The starting design is an antibody Fv modelled against a helix-turn-helix DNA binding domain protein from Julieunavirus. All structures and binding effects described here are computed, not measured, and may be mistaken.

Target: MSPREEVGLPKYPDVEVELLGQDGNGFGIVAKVQRALRQAGVPAAEVTAYVNEATDGDYDNLLAVTGQWITIR

Starting design: VH: QVQLVQSGAEVKKPGESLKISCKGSGYTSTEVSDGWVRQKPGKGLEWVGIIDLDVGLTRYSPSFQGLVTFSADKSSSTAYLQWSSLQASDTAIYYCARALDEDNVYTYGVWGQGTTVTVSS VL: QSVLTQPPSASGTPGQRVTISCSGGSSNIGSSDVNWYQQLPATAPKLLIYNNNQRPSGVSDRFSGSKSGTSASLAISGLQSVDEADYFCAALDRSFMHLLFGGGTKLTVL

Modelled complex:
Amino acid sequence: MSPREEVGLPKYPDVEVELLGQDGNGFGIVAKVQRALRQAGVPAAEVTAYVNEATDGDYDNLLAVTGQWITIR
Amino acid sequence: QVQLVQSGAEVKKPGESLKISCKGSGYTSTEVSDGWVRQKPGKGLEWVGIIDLDVGLTRYSPSFQGLVTFSADKSSSTAYLQWSSLQASDTAIYYCARALDEDNVYTYGVWGQGTTVTVSS
Amino acid sequence: QSVLTQPPSASGTPGQRVTISCSGGSSNIGSSDVNWYQQLPATAPKLLIYNNNQRPSGVSDRFSGSKSGTSASLAISGLQSVDEADYFCAALDRSFMHLLFGGGTKLTVL
């Protein structure tokens, strides 16, 4: 368990992304989040960090990282 | 309807660079993804990877990671596939294909006609 | 990378029903939907079946798909000479977010 998790809030809680929750759509999810972060004015280095973290693993990791960065609706 | 038109056939020597294109037309949003698929002579289909034309997100098959580069121009709905140094084993037909929608990015509903790339000394 | 396994060939006579199998594993067919593509001679592939059993507009209802466990099947009823083509299954490998194709099945109509 990482000791550096923020208490209960995603990194950008005001960035909200509606995920369709469909199996196998991980690339589409990351693209939606990347678009939402950019539209919210998040710096390019941070957007790149999200993309790298979300795509460094399986689908469960992708969903977990996504929830750590933005609010899933 | 979306149509995908690919650039013409290419005859190259080993070590040369190449960039081929896939231009979409029709009423589409900018939030589209295109896949690239290789077919060597007499062989089956191999997934090369995918690019989101809007945000530029890419994912490469492990067999192609580091060997090719995708890029896109969303204003012209054009995706590109590029090699910095072609090899004879790159001889194949390269198809682009457009994902059905943003929720079905691994389902290719429209295909380009293919670009034949021949690499020989 | 793992590939999806298809028989290399299949055959039938006009009017028959033919099935083409596609075998994978838990990380691909077992956790992701299966698509099927038809490639007529000297042409680009065409989407035939998506999400296991859905037909795009313009695809004959003679084509059907199914999935069970880590295997999928394409069925062609009322076989016609125009069905002579290569058929490829495809599924996402969910572990790596990479699309996999089967090796293809060459269907001959006798």

Numbering is sequential along each chain. Antibody residues carry the label VH or VL, and unlabelled residues belong to the target.

CDR-H2 lies along a target helix, where VH I50, VH D52, VH L57 and VH R59 gather around F27, joined by VH V105 and VH Y106 from CDR-H3. Further along that helix, VH E31, VH D52 and VH D54 form salt bridges with R35, and VH D103 pairs with K32. CDR-L3 covers the loop around D23 and G24 and reaches across to Y59.

## Candidate 1: VH 52 and VL 92

With VH D52->Y + VL L92->R, predicted binding is essentially unchanged. The tyrosine gives up the salt bridge to R35, but stays against F27 and A31 and hydrogen bonds to the backbone of G28. The arginine keeps the leucine's contact with G24 and adds hydrogen bonds to the backbone of D23 and G24. Gains and losses may cancel, and the starting design remains the current lead.

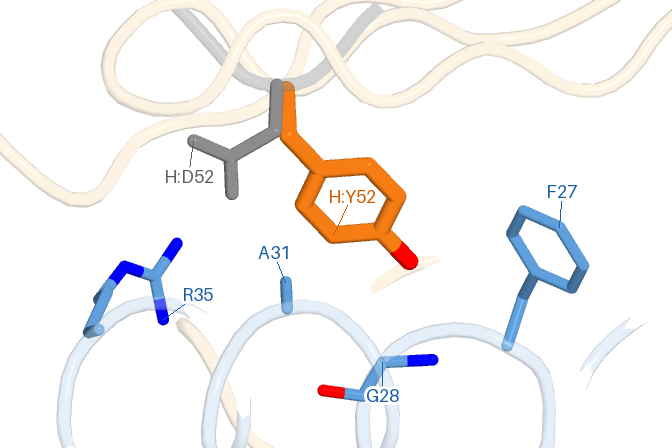
VH D52->Y beside target F27, G28, A31 and R35, with the old side chain in gray, the new one in orange and target residues in blue. Dashes in these pictures mark polar contacts in a single prediction; the text counts only contacts that most of the models share.

## Candidate 2: VH 54 and VH 57

VH D54->T + VH L57->I sends computed binding down sharply. In the current lead, the aspartate pairs with R35 and the leucine rests against F27, V30 and A31. The candidate cannot be placed reliably on the target, so its contacts are unknown. Either the lost charge or the altered branching of the hydrophobic side chain could be responsible.

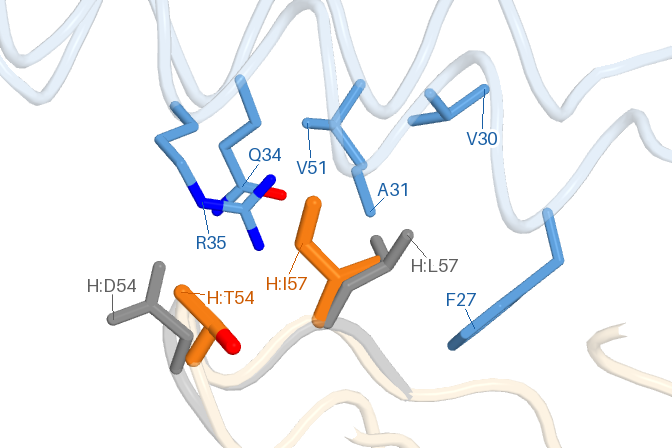
VH D54->T + VH L57->I laid onto the earlier design's pose, near target F27, V30, A31 and R35.

## Candidate 3: VH 33 and VH 50

VH S33->G + VH I50->L is predicted to weaken binding. The serine grazes F27 and the isoleucine sits against it, whereas neither replacement holds a steady target contact. VH D52, VH V105 and VH Y106 also lose F27, although VL M97 picks it up. A looser enclosure around this aromatic ring is the likely cost.

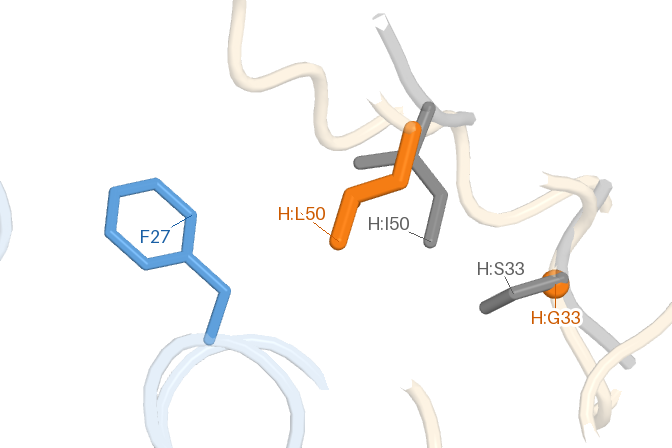
VH S33->G + VH I50->L with target F27.

## Candidate 4: VL 94 and VL 95

Predicted binding is reduced by VL R94->F + VL S95->K. The phenylalanine keeps the contact with Y59 and lies against G24, but cannot reproduce the arginine's salt bridge to D23. The lysine, replacing a serine at the edge of G57 and D58, makes a backbone-to-backbone hydrogen bond with Y59. That bond apparently does not repay the lost charge pair.

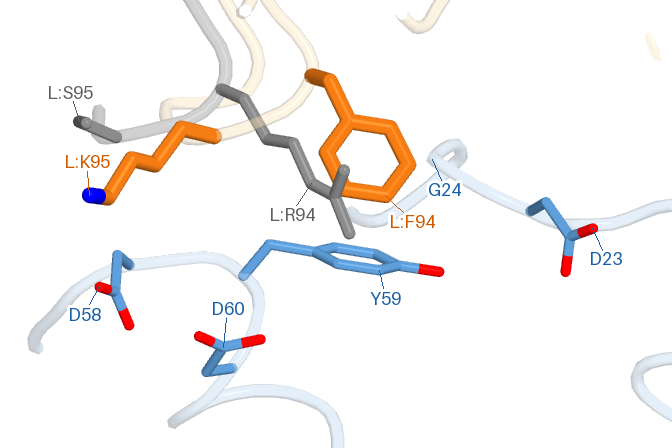
VL R94->F + VL S95->K with target D23, G24, D58 and Y59.

## Candidate 5: VH 33 and VH 52

VH S33->R + VH D52->T is expected to reduce affinity greatly. A small residue next to F27 becomes long and charged, and an acidic partner of R35 disappears. Crowding and lost attraction are both plausible, but no dependable bound structure emerges to support either explanation.

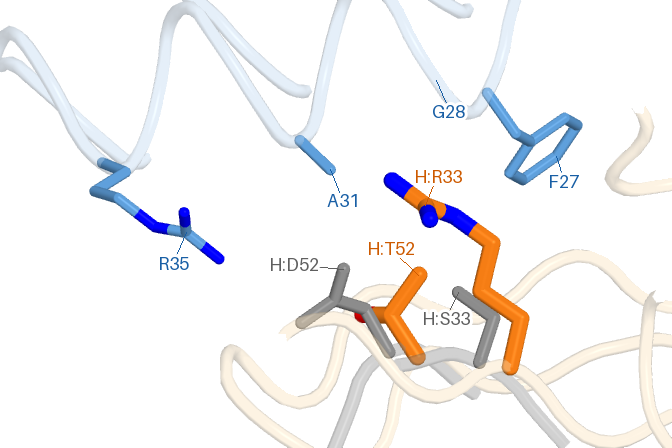
VH S33->R + VH D52->T with target F27, G28, A31 and R35.

## Candidate 6: VH 52 and VH 57

After VH D52->N + VH L57->S, computed binding goes down steeply. Asparagine preserves the contacts with F27 and A31 but has no charge for R35. Serine only skims the helix where leucine covers F27, V30 and A31. Since candidate 1 loses the same salt bridge with no net penalty, the missing leucine is a reasonable suspect, though this pair does not isolate it.

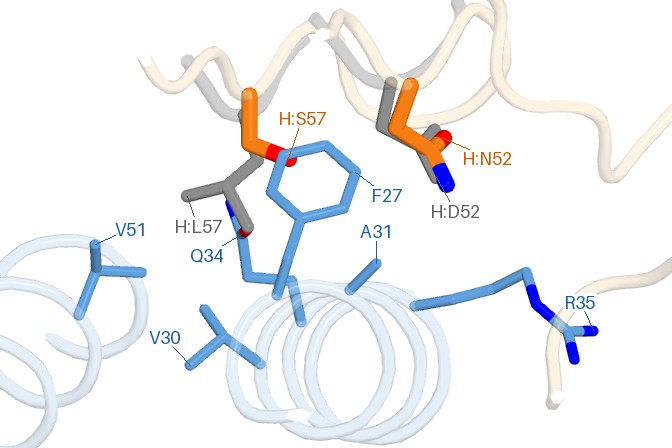
VH D52->N + VH L57->S with target F27, V30, A31 and R35.

## Candidate 7: VL 31 and VL 95

VL S31->G + VL S95->G leaves predicted binding about where it is. VL 31 has no lasting target contact before or after, and VL 95 only brushes G57 and D58 in both forms. These serine side chains seem to contribute little, and the edits are not kept.

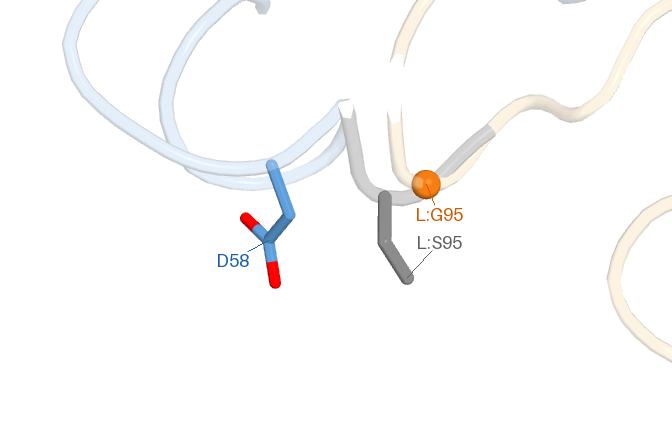
VL S95->G with target D58.

## Candidate 8: VH 54

On its own, VH D54->Y is predicted to weaken binding severely. The tyrosine still lies against R35, but the salt bridge is gone. Touching the arginine thus appears insufficient: the negative charge probably matters here, which also fits the threonine in candidate 2.

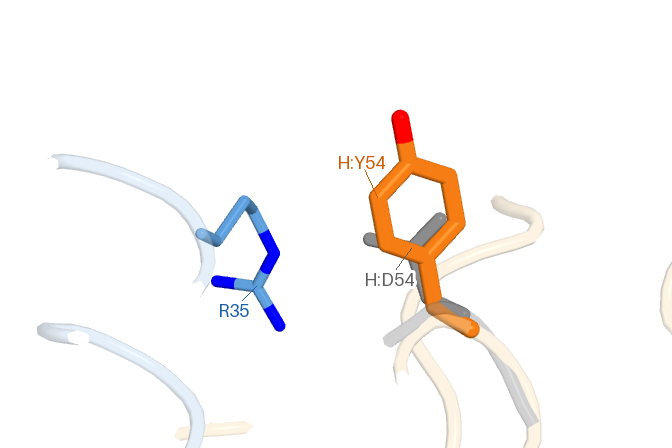
VH D54->Y with target R35.

## Candidate 9: VH 102

With VH E102->T, computed binding goes up. The glutamate leans on K32 without forming a salt bridge, while the smaller threonine makes only glancing contact with Q22, N25, G28 and K32. Elsewhere, VL M97 gains contact with F27. The contacts do not clearly explain the improvement. This candidate becomes the current lead, so VH T102 is carried forward.

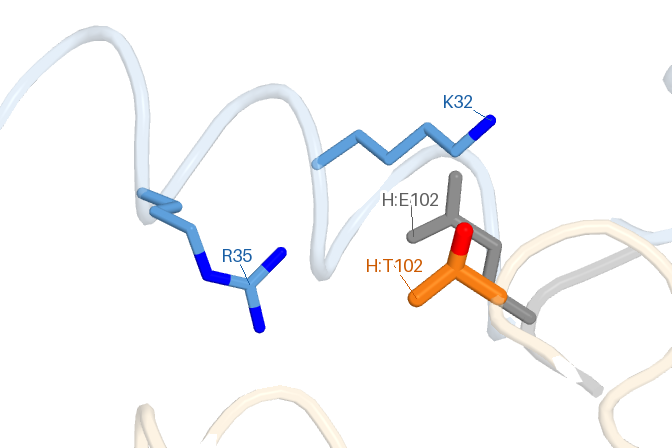
VH E102->T with target K32 and R35.

## Candidate 10: VH 57

VH L57->R is expected to reduce affinity by a wide margin. Arginine reaches the same F27, V30 and A31 as leucine, but brings a charge to a nonpolar patch, where shedding water is probably costly. The neighbouring polar contacts also shift: VH E31 loses its salt bridge to R35, VH D54 gains one to R38, and VH K74 comes close to the like charge of R38.

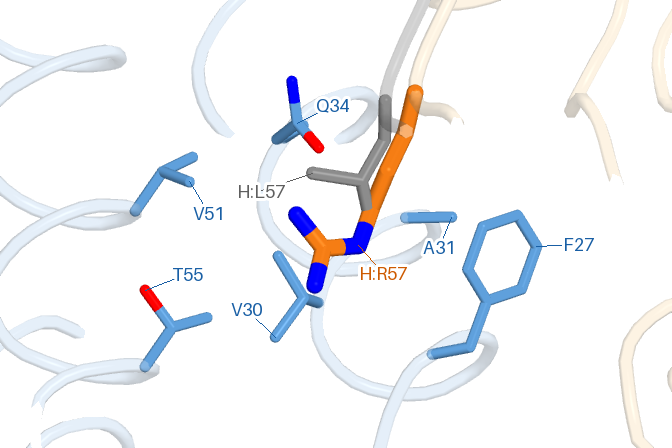
VH L57->R with target F27, V30, A31 and Q34.

## Candidate 11: VH 106 and VL 31

For VH Y106->W + VL S31->G, predicted binding is much reduced. Tryptophan keeps the tyrosine's contact with F27 and adds a hydrogen bond to N25, while VL 31 still has no steady contact. These contacts do not account for the drop. The glycine is tolerated in candidate 7, so suspicion falls on the bulkier ring.

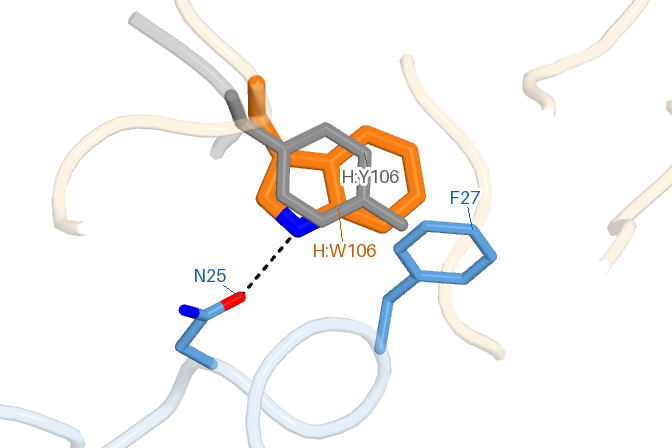
VH Y106->W with target N25 and F27.

## Candidate 12: VL 33 and VL 92

VL D33->K + VL L92->E is predicted to strengthen binding. The aspartate has no stable target partner, whereas lysine forms a salt bridge with D23. The leucine only grazes G24 in the current lead, whereas glutamate settles against N25 and hydrogen bonds to it.

Some contacts are lost, including that of VH Y106 with F27, but matching this polar loop with polar side chains seems to outweigh them. Both edits enter the current lead, and their separate contributions are unknown.

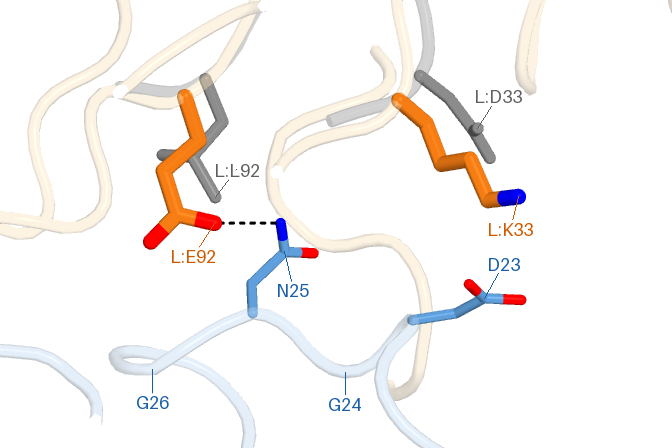
VL D33->K + VL L92->E with target D23, G24, N25 and G26.

## Candidate 13: VH 55

VH V55->P brings computed binding down. Proline retains the contacts with Q34 and R35 and the backbone hydrogen bond to R38, but leaves A31. Next door, VH D54 loses its salt bridge to R35. Proline restricts the backbone, so it may reshape the loop enough to misplace that aspartate.

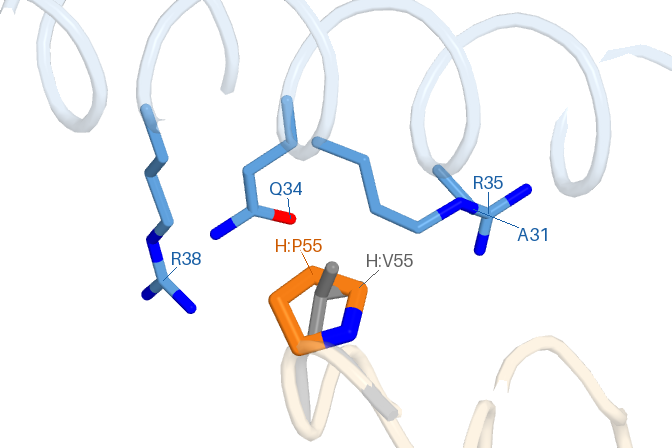
VH V55->P with target A31, Q34, R35 and R38.

## Candidate 14: VH 50 and VH 106

VH I50->W + VH Y106->F is expected to enhance affinity. Tryptophan meets F27 as isoleucine does, but offers a broader, aromatic surface. The tyrosine is by now only in light contact with N25 and F27, and its replacement rests against N25 with a backbone hydrogen bond. VL M97 also trades G26 for F27, D58 and Y59, while VH D52 loses F27.

A better fit around F27 and N25 is a plausible reason, though neither edit is tested alone. Both join the current lead.

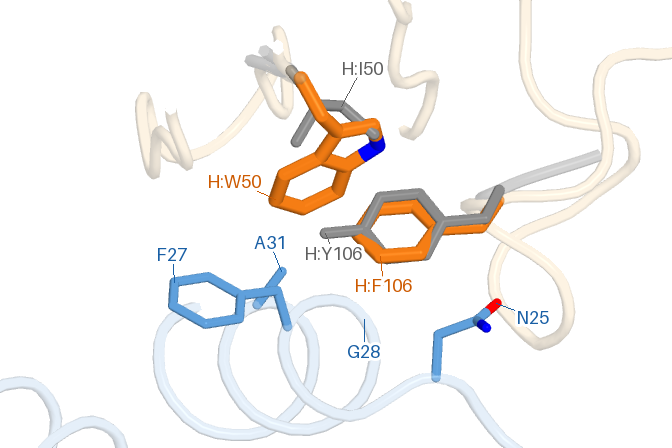
VH I50->W + VH Y106->F with target N25, F27, G28 and A31.

## Candidate 15: VH 58 and VL 33

With VH T58->R + VL K33->N, predicted binding holds roughly steady. VH 58 stays at the fringe of F27 with either side chain. In the current lead, VL K33 touches D23 without its earlier salt bridge, and asparagine loosens that contact. This suggests the lysine's charge is not essential here, unless the other edit compensates. Neither edit is kept.

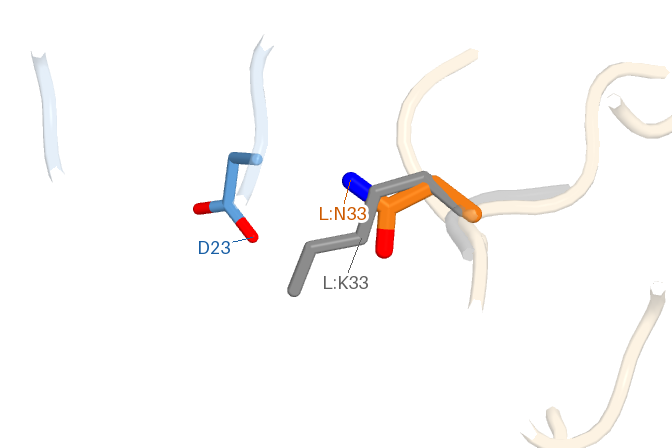
VL K33->N with target D23.

## The resulting design

Candidate 14 is the best overall, with predicted binding greatly improved over the start. It carries VH I50->W + VH E102->T + VH Y106->F + VL D33->K + VL L92->E.

Final design: VH: QVQLVQSGAEVKKPGESLKISCKGSGYTSTEVSDGWVRQKPGKGLEWVGWIDLDVGLTRYSPSFQGLVTFSADKSSSTAYLQWSSLQASDTAIYYCARALDTDNVFTYGVWGQGTTVTVSS VL: QSVLTQPPSASGTPGQRVTISCSGGSSNIGSSKVNWYQQLPATAPKLLIYNNNQRPSGVSDRFSGSKSGTSASLAISGLQSVDEADYFCAAEDRSFMHLLFGGGTKLTVL

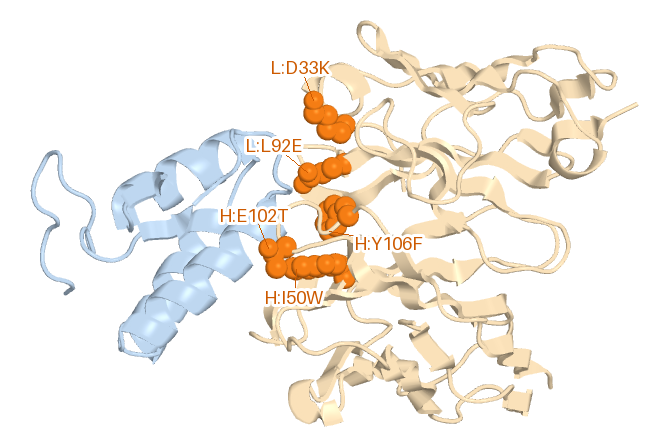
The whole final complex, with the target in pale blue, the antibody in pale orange and side chains that differ from the start as orange spheres.

## What this target wants from a binder

The predictions favor a nonpolar enclosure for F27 and the adjoining V30 and A31, supplied by VH W50, VH L57 and VL M97, with VH R59 alongside. For the basic residues of that helix they favor acids: VH E31, VH D52 and VH D54 around R35, and VH D103 at K32. The evidence is most direct for aspartate at VH 54 and leucine at VH 57, where single edits carry large predicted penalties.

Along the loop from Q22 to N25, the predictions favor hydrogen-bonding side chains, with VL E92 at N25 and VL R94 linking the loop's backbone to Y59. Phenylalanine at VH 106 suits this region when paired with VH W50, and threonine is preferred to glutamate at VH 102.

The predictions argue against removing the charge at VH 54, putting a charged or small polar residue at VH 57, and placing proline at VH 55. Paired edits also cast doubt on tryptophan at VH 106, leucine at VH 50, and replacing VH S33 or VL R94.